# Reading a nanobody's grip on HspQ, one substitution at a time

The target is HspQ, a small bacterial heat shock protein, here from Alphaproteobacteria; the sequence may cover only one domain of it. The binder is a nanobody, the single-domain antibody fragment called a VHH. Both chains are numbered straight through from their first residue, not by an antibody scheme.

Target, HspQ: MESAKFGIGERVVHRLFKFSGIIIDVDPEFNNDEQWWLSIPAEIRPKKQQPFYHLLAMNGDESYKAYVSEQNLLIDHNHMPFEHPDLEDYFEITNDGDLVLIDQSYN

Starting nanobody: QVQLVETGGGLVQPGGSLRLSCTASGFNFSNRPVTWYRQAPGKQRELVAVITGDGSKTNYTDSVRGRFTISRDNTKNMVYLQMNSLKPEDTAVYYCNVYEVLSWGQGTQVTVSS

Backbone model:
Amino acid sequence: MESAKFGIGERVVHRLFKFSGIIIDVDPEFNNDEQWWLSIPAEIRPKKQQPFYHLLAMNGDESYKAYVSEQNLLIDHNHMPFEHPDLEDYFEITNDGDLVLIDQSYN
Amino acid sequence: QVQLVETGGGLVQPGGSLRLSCTASGFNFSNRPVTWYRQAPGKQRELVAVITGDGSKTNYTDSVRGRFTISRDNTKNMVYLQMNSLKPEDTAVYYCNVYEVLSWGQGTQVTVSS
């Protein structure tokens, strides 16, 4: 099993729809329901056997959460700060501007 | 910020028609595929219809083909489901969903009964 190309806290952009995002979780392969996968038009339907990423996503001022296959993501080389209303729910921001995941295992 | 909103449901007699609408506040989905699903009591959610981002291709589950039409108006950020020749088995909560978006709306209830 190959390791995922991208890691939690990395900034990515969708190759087709051009929205940007910060990774908050990684599934080693598709881990959502079958009907969701089948609803994807066949010509853009990704392989299940690759990493899928949970993103805090932005498209202009529009914020949401997304679930995106590795084949559809590229590194986002934009150096401007990534702003998302939920960002600090998942990360602390270091003095250098790096994102450090808050430990979600606390009860 | 993203809130999917389904409207247009209601009570209708068999053979009647309804038009459902799907939009989102705070999110432009005009370049994204959109899918209508439905869920009847005691059943799993099932795919009804799908439309590509530019509206050029559509597909339907067999039980609705020829009766339902999915369409979109990207200038208004809207997707529609025109439902004709409604049957009691079409009774369900109808949901729209945008490709790769993890948010679901509350849905809109369609009830087909005399």
């Amino acid at each position: 099993m190959e390791s995922a190309k991208f890691g939690i806290g990395e900034r990515v952009v969708h190759r087709l729809f051009k929205f940007s995002g910060i990774i908050i979780d990684v599934d080693p392969e598709f881990n959502n329901d079958e009907q969701w996968w089948l609803s994807i038009p066949a010509e853009i339907r990704p392989k299940k056997q690759q990493p899928f990423y949970h993103l805090l996503a932005m498209n202009g001022d529009e914020s949401y959460k997304a679930y995106v296959s590795e084949q559809n993501l590229l590194i986002d080389h934009n150096h401007m700060p990534f702003e998302h209303p939920d960002l600090e729910d998942y990360f602390e921001i270091t003095n250098d501007g790096d994102l450090v995941l808050i430990d979600q295992s606390y009860n | 910020q993203v809130q999917l909103v389904e409207t247009g449901g209601g009570l209708v007699q068999p053979g009647g028609s309804l038009r459902l609408s799907c939009t989102a506040s705070g999110f432009n989905f005009s370049n994204r595929p959109v899918t209508w699903y439905r869920q009847a009591p005691g059943k799993q959610r099932e795919l009804v219809a799908v439309i590509t981002g530019d509206g050029s291709k559509t597909n339907y589950t067999d039980s609705v083909r020829g009766r339902f039409t999915i369409s979109r108006d990207n200038t208004k950020n809207m997707v529609y489901l025109q439902m004709n020749s409604l049957k009691p088995e079409d009774t369900a909560v109808y949901y729209c969903n945008v490709y790769e978006v993890l948010s679901w709306g509350q849905g809109t209830q369609v009830t087909v009964s005399s």

Every structure here is predicted, and every verdict on binding comes from a computational model judging those predicted interfaces, not from an experiment.

## The site

The nanobody sits on a largely nonpolar patch of HspQ edged with polar groups. The target's F17, F19, I40, P41 and I44 supply greasy surface, S39 and Y64 offer hydroxyls, and the strand through K65, A66 and Y67 has backbone free to pair.

In the starting design, three binder loops share the work. In CDR1, R32 lies against the target's F17 and F19 and hydrogen-bonds to Y64, while T35 rests on S39. In CDR2, V50 and T52 touch P41, and K57 forms a salt bridge with E43. In CDR3, Y99 packs on F17, I40 and I44, E100 hydrogen-bonds to H14, and the backbones of E100 and L102 pair with those of Y67 and K65.

Each mutant below is compared with the baseline, meaning the best design so far.

## The CDR2 edge and the CDR3 strand

Does T52 in CDR2 need its methyl group? T52S removes it and keeps the hydroxyl. In the baseline, T52 packs on the target's P41. The mutant scores level with the baseline, which stays as it was. S52 makes no consistent contact with the target, so the small patch of packing on P41 probably contributes little.

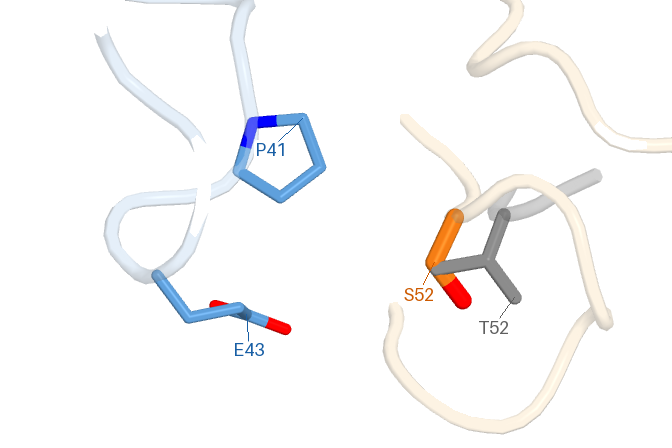
T52S in CDR2, with the old side chain in gray, the new one in orange and the target's P41 and E43 in blue. The close-ups each come from a single predicted structure, whose polar contacts are dashed; the text counts only contacts that most of the models share.

What if the end of CDR3 is changed at two neighboring positions, L102V/S103D? L102 packs on the target's K65, A66 and Y67 and pairs with K65 through its backbone; S103 has no lasting contact. Predicted binding is stronger, and the double mutant becomes the baseline. V102 keeps the backbone pairing but no longer packs on Y67, while the side chain of D103 hydrogen-bonds to the backbone of K65. That new polar contact is a plausible source of the gain, though the two substitutions were not separated.

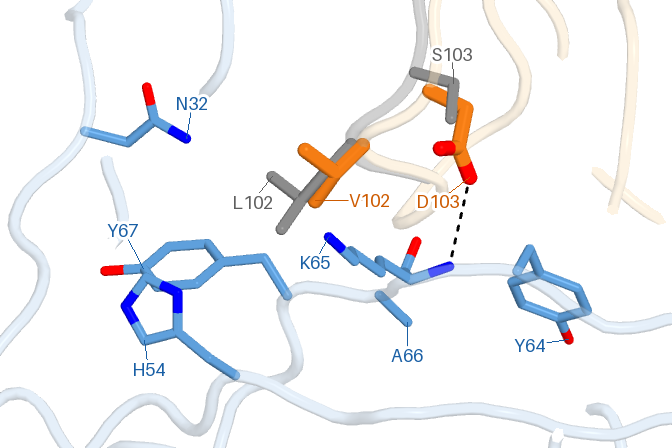
L102V/S103D at the end of CDR3, near the target's N32, H54, Y64, K65, A66 and Y67.

## The middle of CDR3 and the CDR1 loop

Can a greasy side chain replace the charged one at position 100? In E100I, the glutamate being replaced hydrogen-bonds to the target's H14, packs on H14 and V68, and pairs with Y67 through its backbone. The mutant scores far below the baseline, which is kept. The model no longer places the binder with confidence, so there are no new contacts to read and the cause stays open.

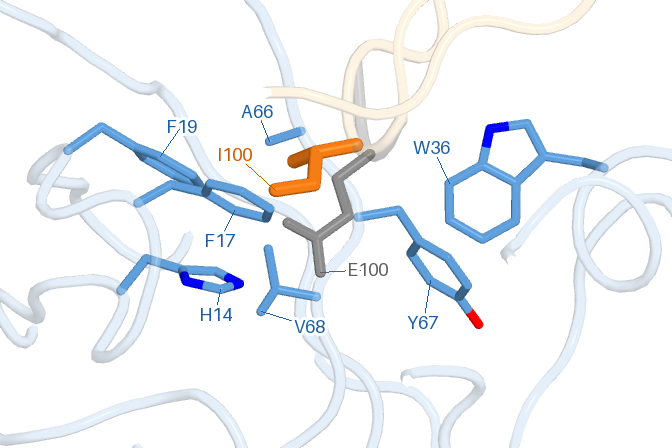
E100I in CDR3, near the target's H14, F17, F19, W36, A66, Y67 and V68.

Would a large aromatic do better at the same spot? E100W trades the same glutamate, with the same contacts to H14, V68 and Y67, for the bulkiest natural side chain. It is predicted to bind much worse, and the baseline stands. Again no trustworthy placement emerges. Tryptophan may simply be too big here, but that is a guess from size alone.

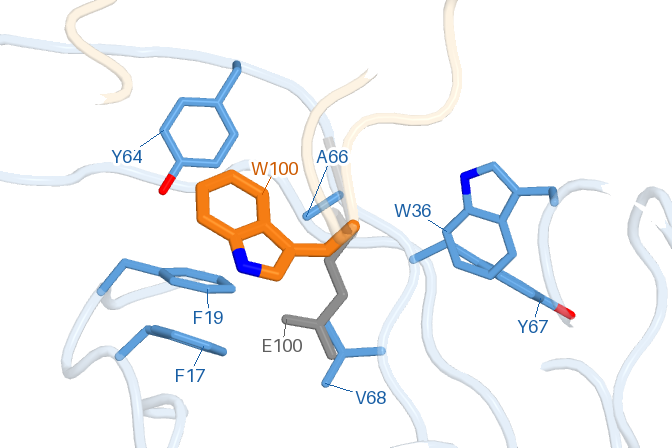
E100W in CDR3, near the target's F17, F19, W36, Y64, A66, Y67 and V68.

How much rests on R32 in CDR1? R32G strips away the whole side chain, which packs on the target's F17 and F19 and hydrogen-bonds to Y64. The predicted effect is strongly negative, and the baseline is unchanged. The predicted interface is no longer confident. Glycine can offer neither the packing nor the hydrogen bond, which probably accounts for much of the loss.

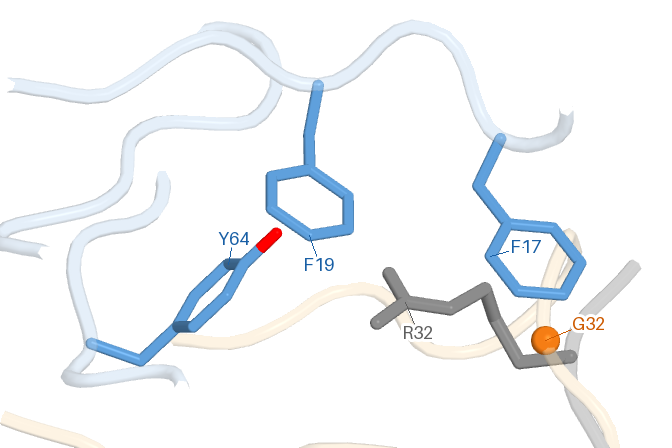
R32G in CDR1, near the target's F17, F19 and Y64.

What happens when CDR1 takes on more polar bulk, as in G26D/T35H? G26 only grazes the target's E62, and T35 packs on S39. This double mutant is expected to reduce affinity, so it is set aside. On paper H35 gains, with hydrogen bonds to both the side chain and the backbone of S39, and D26 still just grazes E62. Elsewhere, however, D103 loses its hydrogen bond to the backbone of K65. That loss may matter, but the pair of substitutions cannot be untangled.

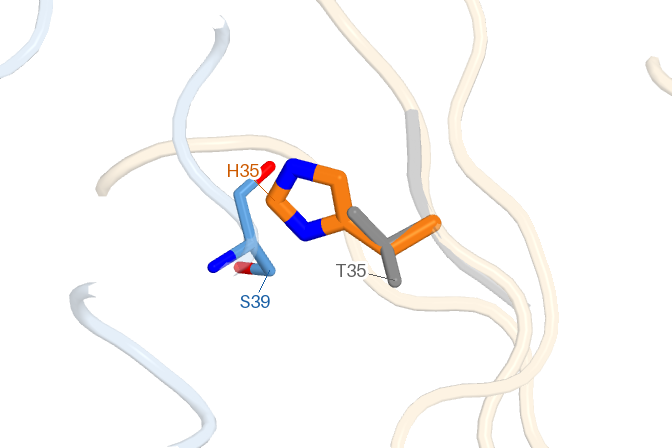
T35H in CDR1, near the target's S39.

Could another nitrogen-bearing ring stand in for the arginine? R32H replaces the side chain that lies on the target's F17 and F19 and hydrogen-bonds to Y64. Predicted binding is far weaker, and R32 remains in the baseline. No confident arrangement is found for the new interface. Histidine is shorter and usually carries little charge, so it probably cannot cover the same ground.

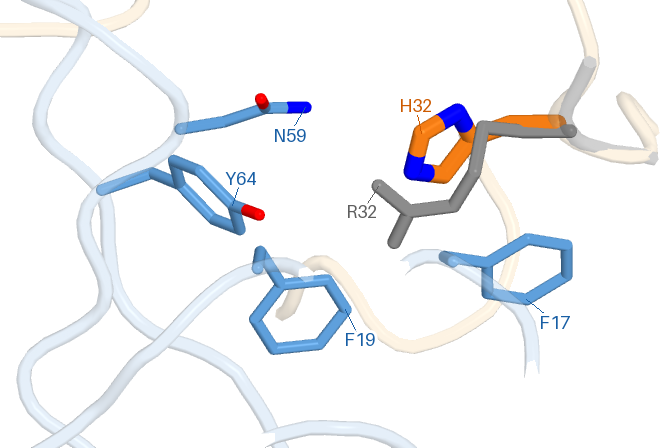
R32H in CDR1, near the target's F17, F19, N59 and Y64.

Is it enough to keep the negative charge at position 100? E100D does so with a side chain one carbon shorter, in place of the glutamate that reaches H14 and V68 and pairs with Y67. The mutant scores far below the baseline, which carries on. Here too the model cannot settle on a pose. A negative charge alone, it seems, does not make a residue suitable at this position.

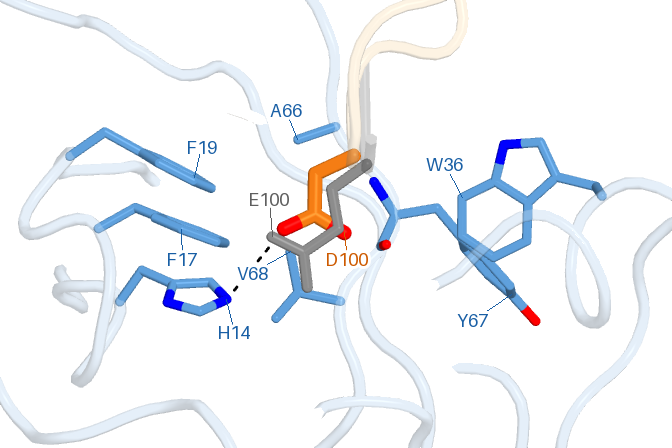
E100D in CDR3, near the target's H14, F17, F19, W36, A66, Y67 and V68.

Would a purely nonpolar side chain satisfy the phenylalanines that R32 covers? R32V offers one, giving up the arginine's length and its hydrogen bond to Y64 along with its packing on F17 and F19. It is predicted to bind much worse, and the baseline holds. The interface again cannot be placed reliably. Valine is nonpolar but short and uncharged, which suggests that grease alone is no substitute for arginine here.

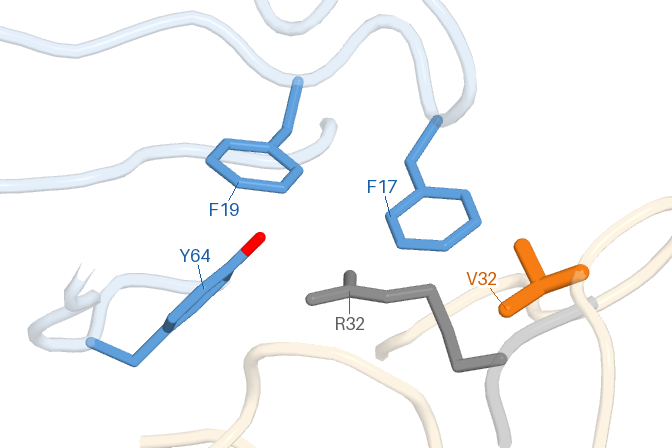
R32V in CDR1, near the target's F17, F19 and Y64.

## The outer contacts and Y99

What if one contact loses its aromatic ring while another reverses its charge? In F27I/D103R, the CDR1 residue F27 packs on the target's E62 and Y64, and the CDR3 residue D103 hydrogen-bonds to the backbone of K65. The predicted effect is negative, and neither substitution is kept. I27 still packs on E62 and Y64, but R103 finds no lasting partner. Placing a positive charge near the positively charged K65 may be unfavorable, though the share due to F27I is unknown.

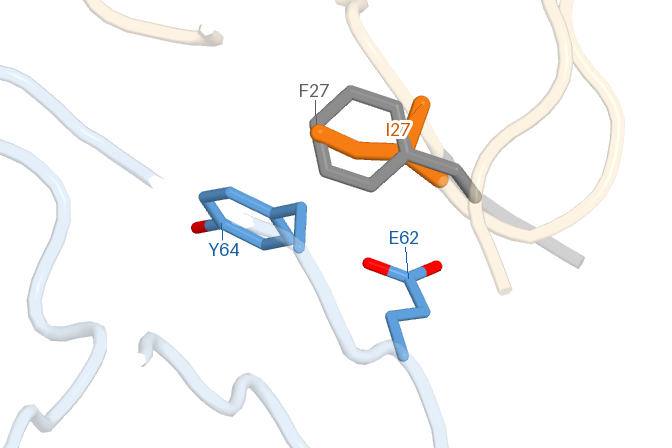
F27I in CDR1, near the target's E62 and Y64.

Does the lysine in CDR2 still earn its place? K57S removes a positive charge. The salt bridge with the target's E43 seen in the starting design has already faded to a graze in the baseline. The mutant comes out about even, and the baseline keeps its lysine. S57 grazes E43 in much the same way, so there was probably little interaction left to lose.

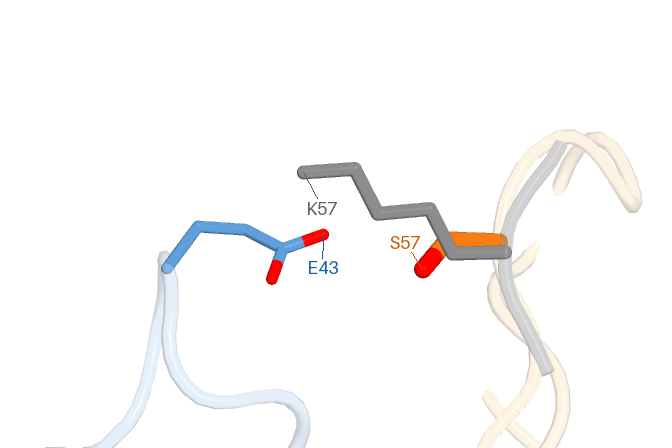
K57S in CDR2, near the target's E43.

How much is one hydroxyl worth? Y99F takes only that from the CDR3 tyrosine that packs on the target's F17, I40 and I44. Predicted binding is weaker, and Y99 stays. F99 packs on the same three residues, so the listed contacts do not explain the drop. As the hydroxyl is all that was removed, its polarity probably helps in some way the contacts do not reveal.

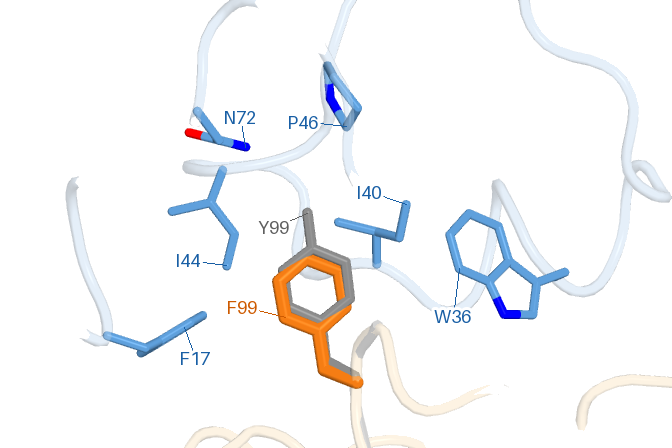
Y99F in CDR3, near the target's F17, W36, I40, I44, P46 and N72.

Can two valines be reshaped together, in V50P/V101I? V50, in CDR2, packs on the target's P41; V101, in CDR3, packs on Y64. The double mutant scores below the baseline, which is retained. I101 still packs on Y64, and the neighboring V102 gains contact with Y67, but P50 leaves P41 and merely brushes S39. The lost packing on P41 may contribute, yet the result cannot be pinned on either substitution.

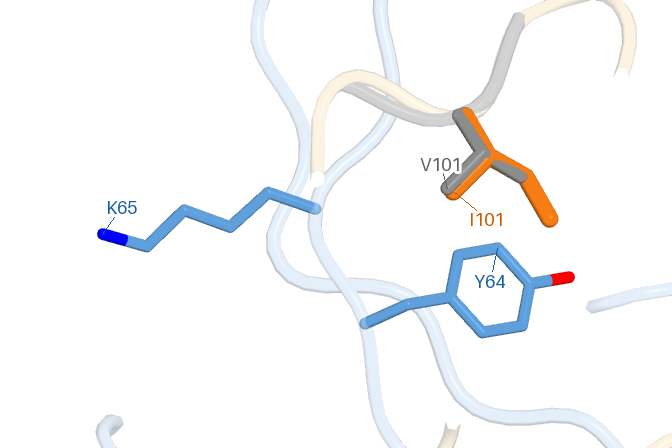
V101I in CDR3, near the target's Y64 and K65.

## CDR3 from position 97 to 102

What does a compact, uncharged residue do at position 100? E100P gives up the glutamate's hydrogen bond to the target's H14 and its packing on H14 and V68. The mutant is expected to enhance affinity and becomes the baseline. P100 packs on F17, F19, W36 and V68, and its backbone still pairs with Y67; V102 also gains contact with W36. Exchanging a charge for a small nonpolar surface probably suits these greasy neighbors.

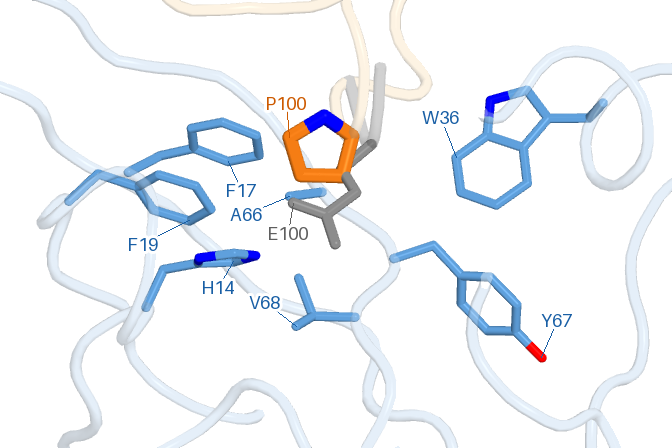
E100P in CDR3, near the target's H14, F17, F19, W36, A66, Y67 and V68.

Is there room for a longer side chain next door? V101M extends the residue that packs on the target's Y64. Predicted binding is stronger again, and M101 joins the baseline. It keeps its packing on Y64, and its backbone now hydrogen-bonds to W36. Methionine's longer nonpolar chain may suit the ring of Y64 better than valine does.

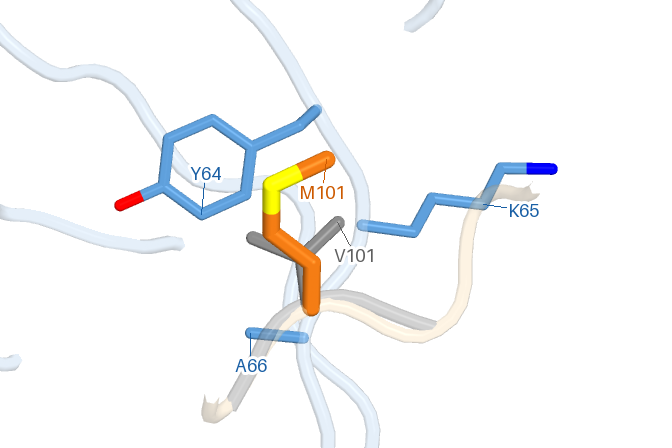
V101M in CDR3, near the target's Y64, K65 and A66.

Does N97, at the start of CDR3, matter? N97S shortens a side chain that only grazes the target's W36. The mutant is nearly indistinguishable from the baseline, which does not change. S97 makes no consistent contact, and both the packing of P100 on W36 and the backbone hydrogen bond from M101 to W36 disappear. Since the score hardly moves, those W36 contacts are probably not decisive.

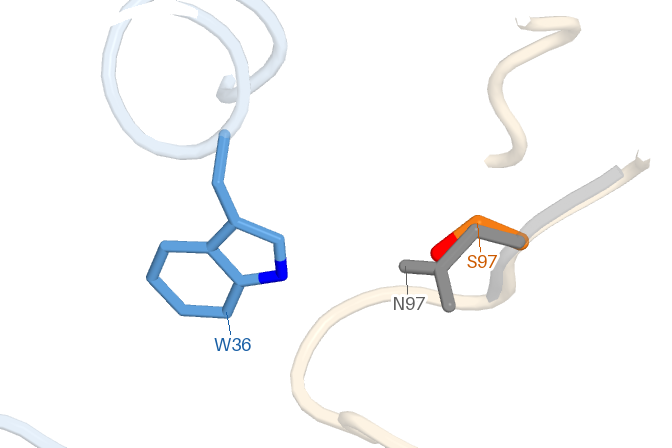
N97S at the start of CDR3, near the target's W36.

What if polarity is swapped at two buried-looking spots, T35L/V102N? T35 packs on the target's S39, while V102 packs on W36, K65 and A66 and pairs with K65 through its backbone. The double mutant is predicted to bind far worse, and the baseline remains. L35 still packs on S39, and N102 keeps the backbone pairing but packs on A66 and Y67 instead. Binder residues L47, P100 and M101 also lose contacts with Q35 or W36. A polar asparagine may suit this packed strand poorly, but T35L could be equally to blame.

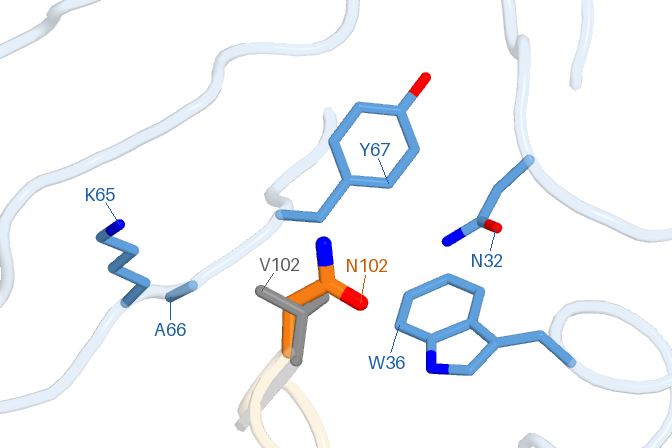
V102N in CDR3, near the target's N32, W36, K65, A66 and Y67.

Is P100 just a small greasy residue that valine could replace? P100V tests this against a proline that packs on the target's F17, F19, W36 and V68 and pairs with Y67. The predicted effect is strongly negative, and P100 stays. V100 keeps the pairing and most of the packing, exchanging W36 for A66. The contacts therefore do not explain so large a drop, particularly as N97S also lost the packing on W36 at little cost.

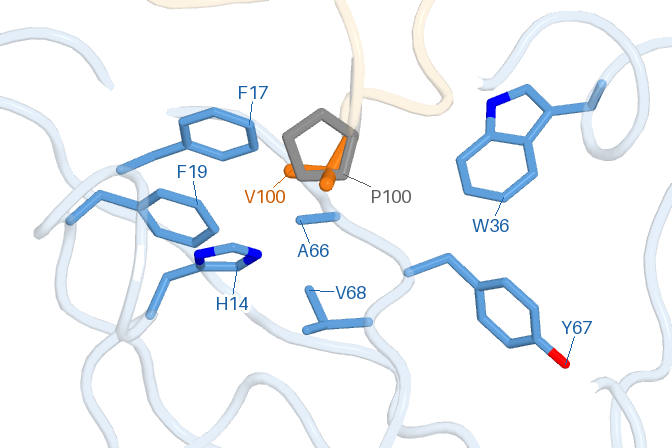
P100V in CDR3, near the target's H14, F17, F19, W36, A66, Y67 and V68.

Could a greasy CDR1 residue and a large aromatic in CDR3 work as a pair? R32L/P100W replaces the arginine that covers the target's F17 and F19 and hydrogen-bonds to Y64, along with the proline that packs on F17, F19, W36 and V68. The double mutant scores far below the baseline, which is left as it was. No confident interface is predicted. Leucine lacks arginine's charge and hydrogen bond, and tryptophan is far larger than proline; either could be responsible.

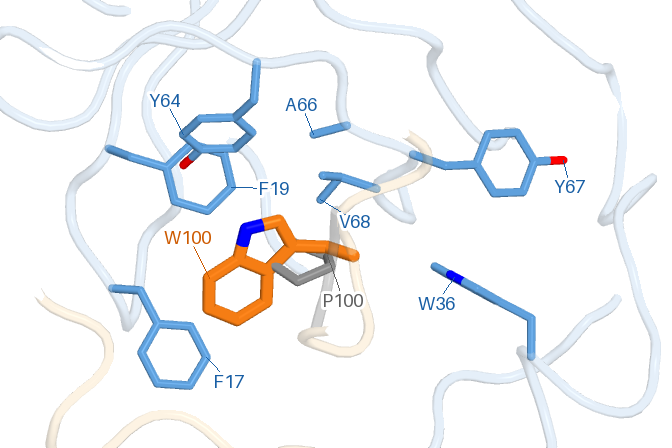
P100W in CDR3, near the target's F17, F19, W36, Y64, A66, Y67 and V68.

## The complete complex

The best design is therefore the baseline carrying E100P, V101M, L102V and S103D, and it is predicted to bind far better than the starting nanobody.

Final nanobody: QVQLVETGGGLVQPGGSLRLSCTASGFNFSNRPVTWYRQAPGKQRELVAVITGDGSKTNYTDSVRGRFTISRDNTKNMVYLQMNSLKPEDTAVYYCNVYPMVDWGQGTQVTVSS

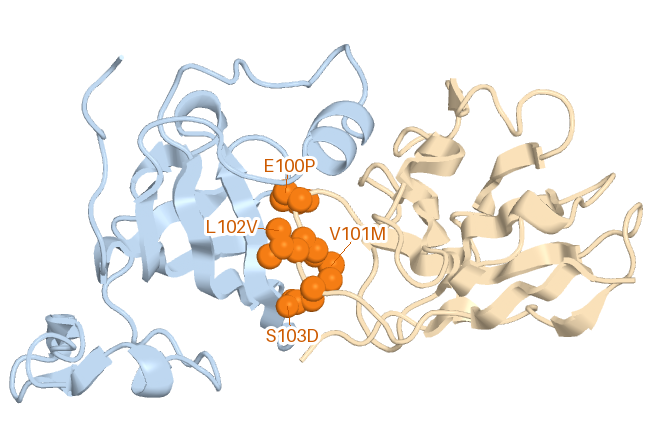
The whole final complex, with the target in pale blue, the binder in pale orange and the side chains that differ from the start as orange spheres.

## What this target wants from a binder

The predictions favor a binder whose CDR3 runs along the target's K65–Y67 strand while CDR1 covers F17 and F19.

Position 32 has the clearest requirement. Arginine combines length, charge and a hydrogen bond to Y64, and glycine, histidine and valine each fare far worse; leucine does too, though alongside another change. Position 100 favors proline. Glutamate is workable, but isoleucine, tryptophan, aspartate and valine are best avoided, for reasons the contacts only partly show. Position 99 favors tyrosine, hydroxyl included.

Next to these, methionine at 101 is preferred over valine for packing on Y64. Valine at 102 and aspartate at 103 work well together, with the aspartate reaching the backbone of K65. Asparagine at 102 and arginine at 103 look unpromising, but each was tried only with a second substitution. The same doubt covers replacing T35, F27 or V50, so keeping them is the cautious choice.

Positions 52, 57 and 97 accept serine with little predicted change. They leave room for adjustment, while R32, Y99 and P100 are the residues to protect.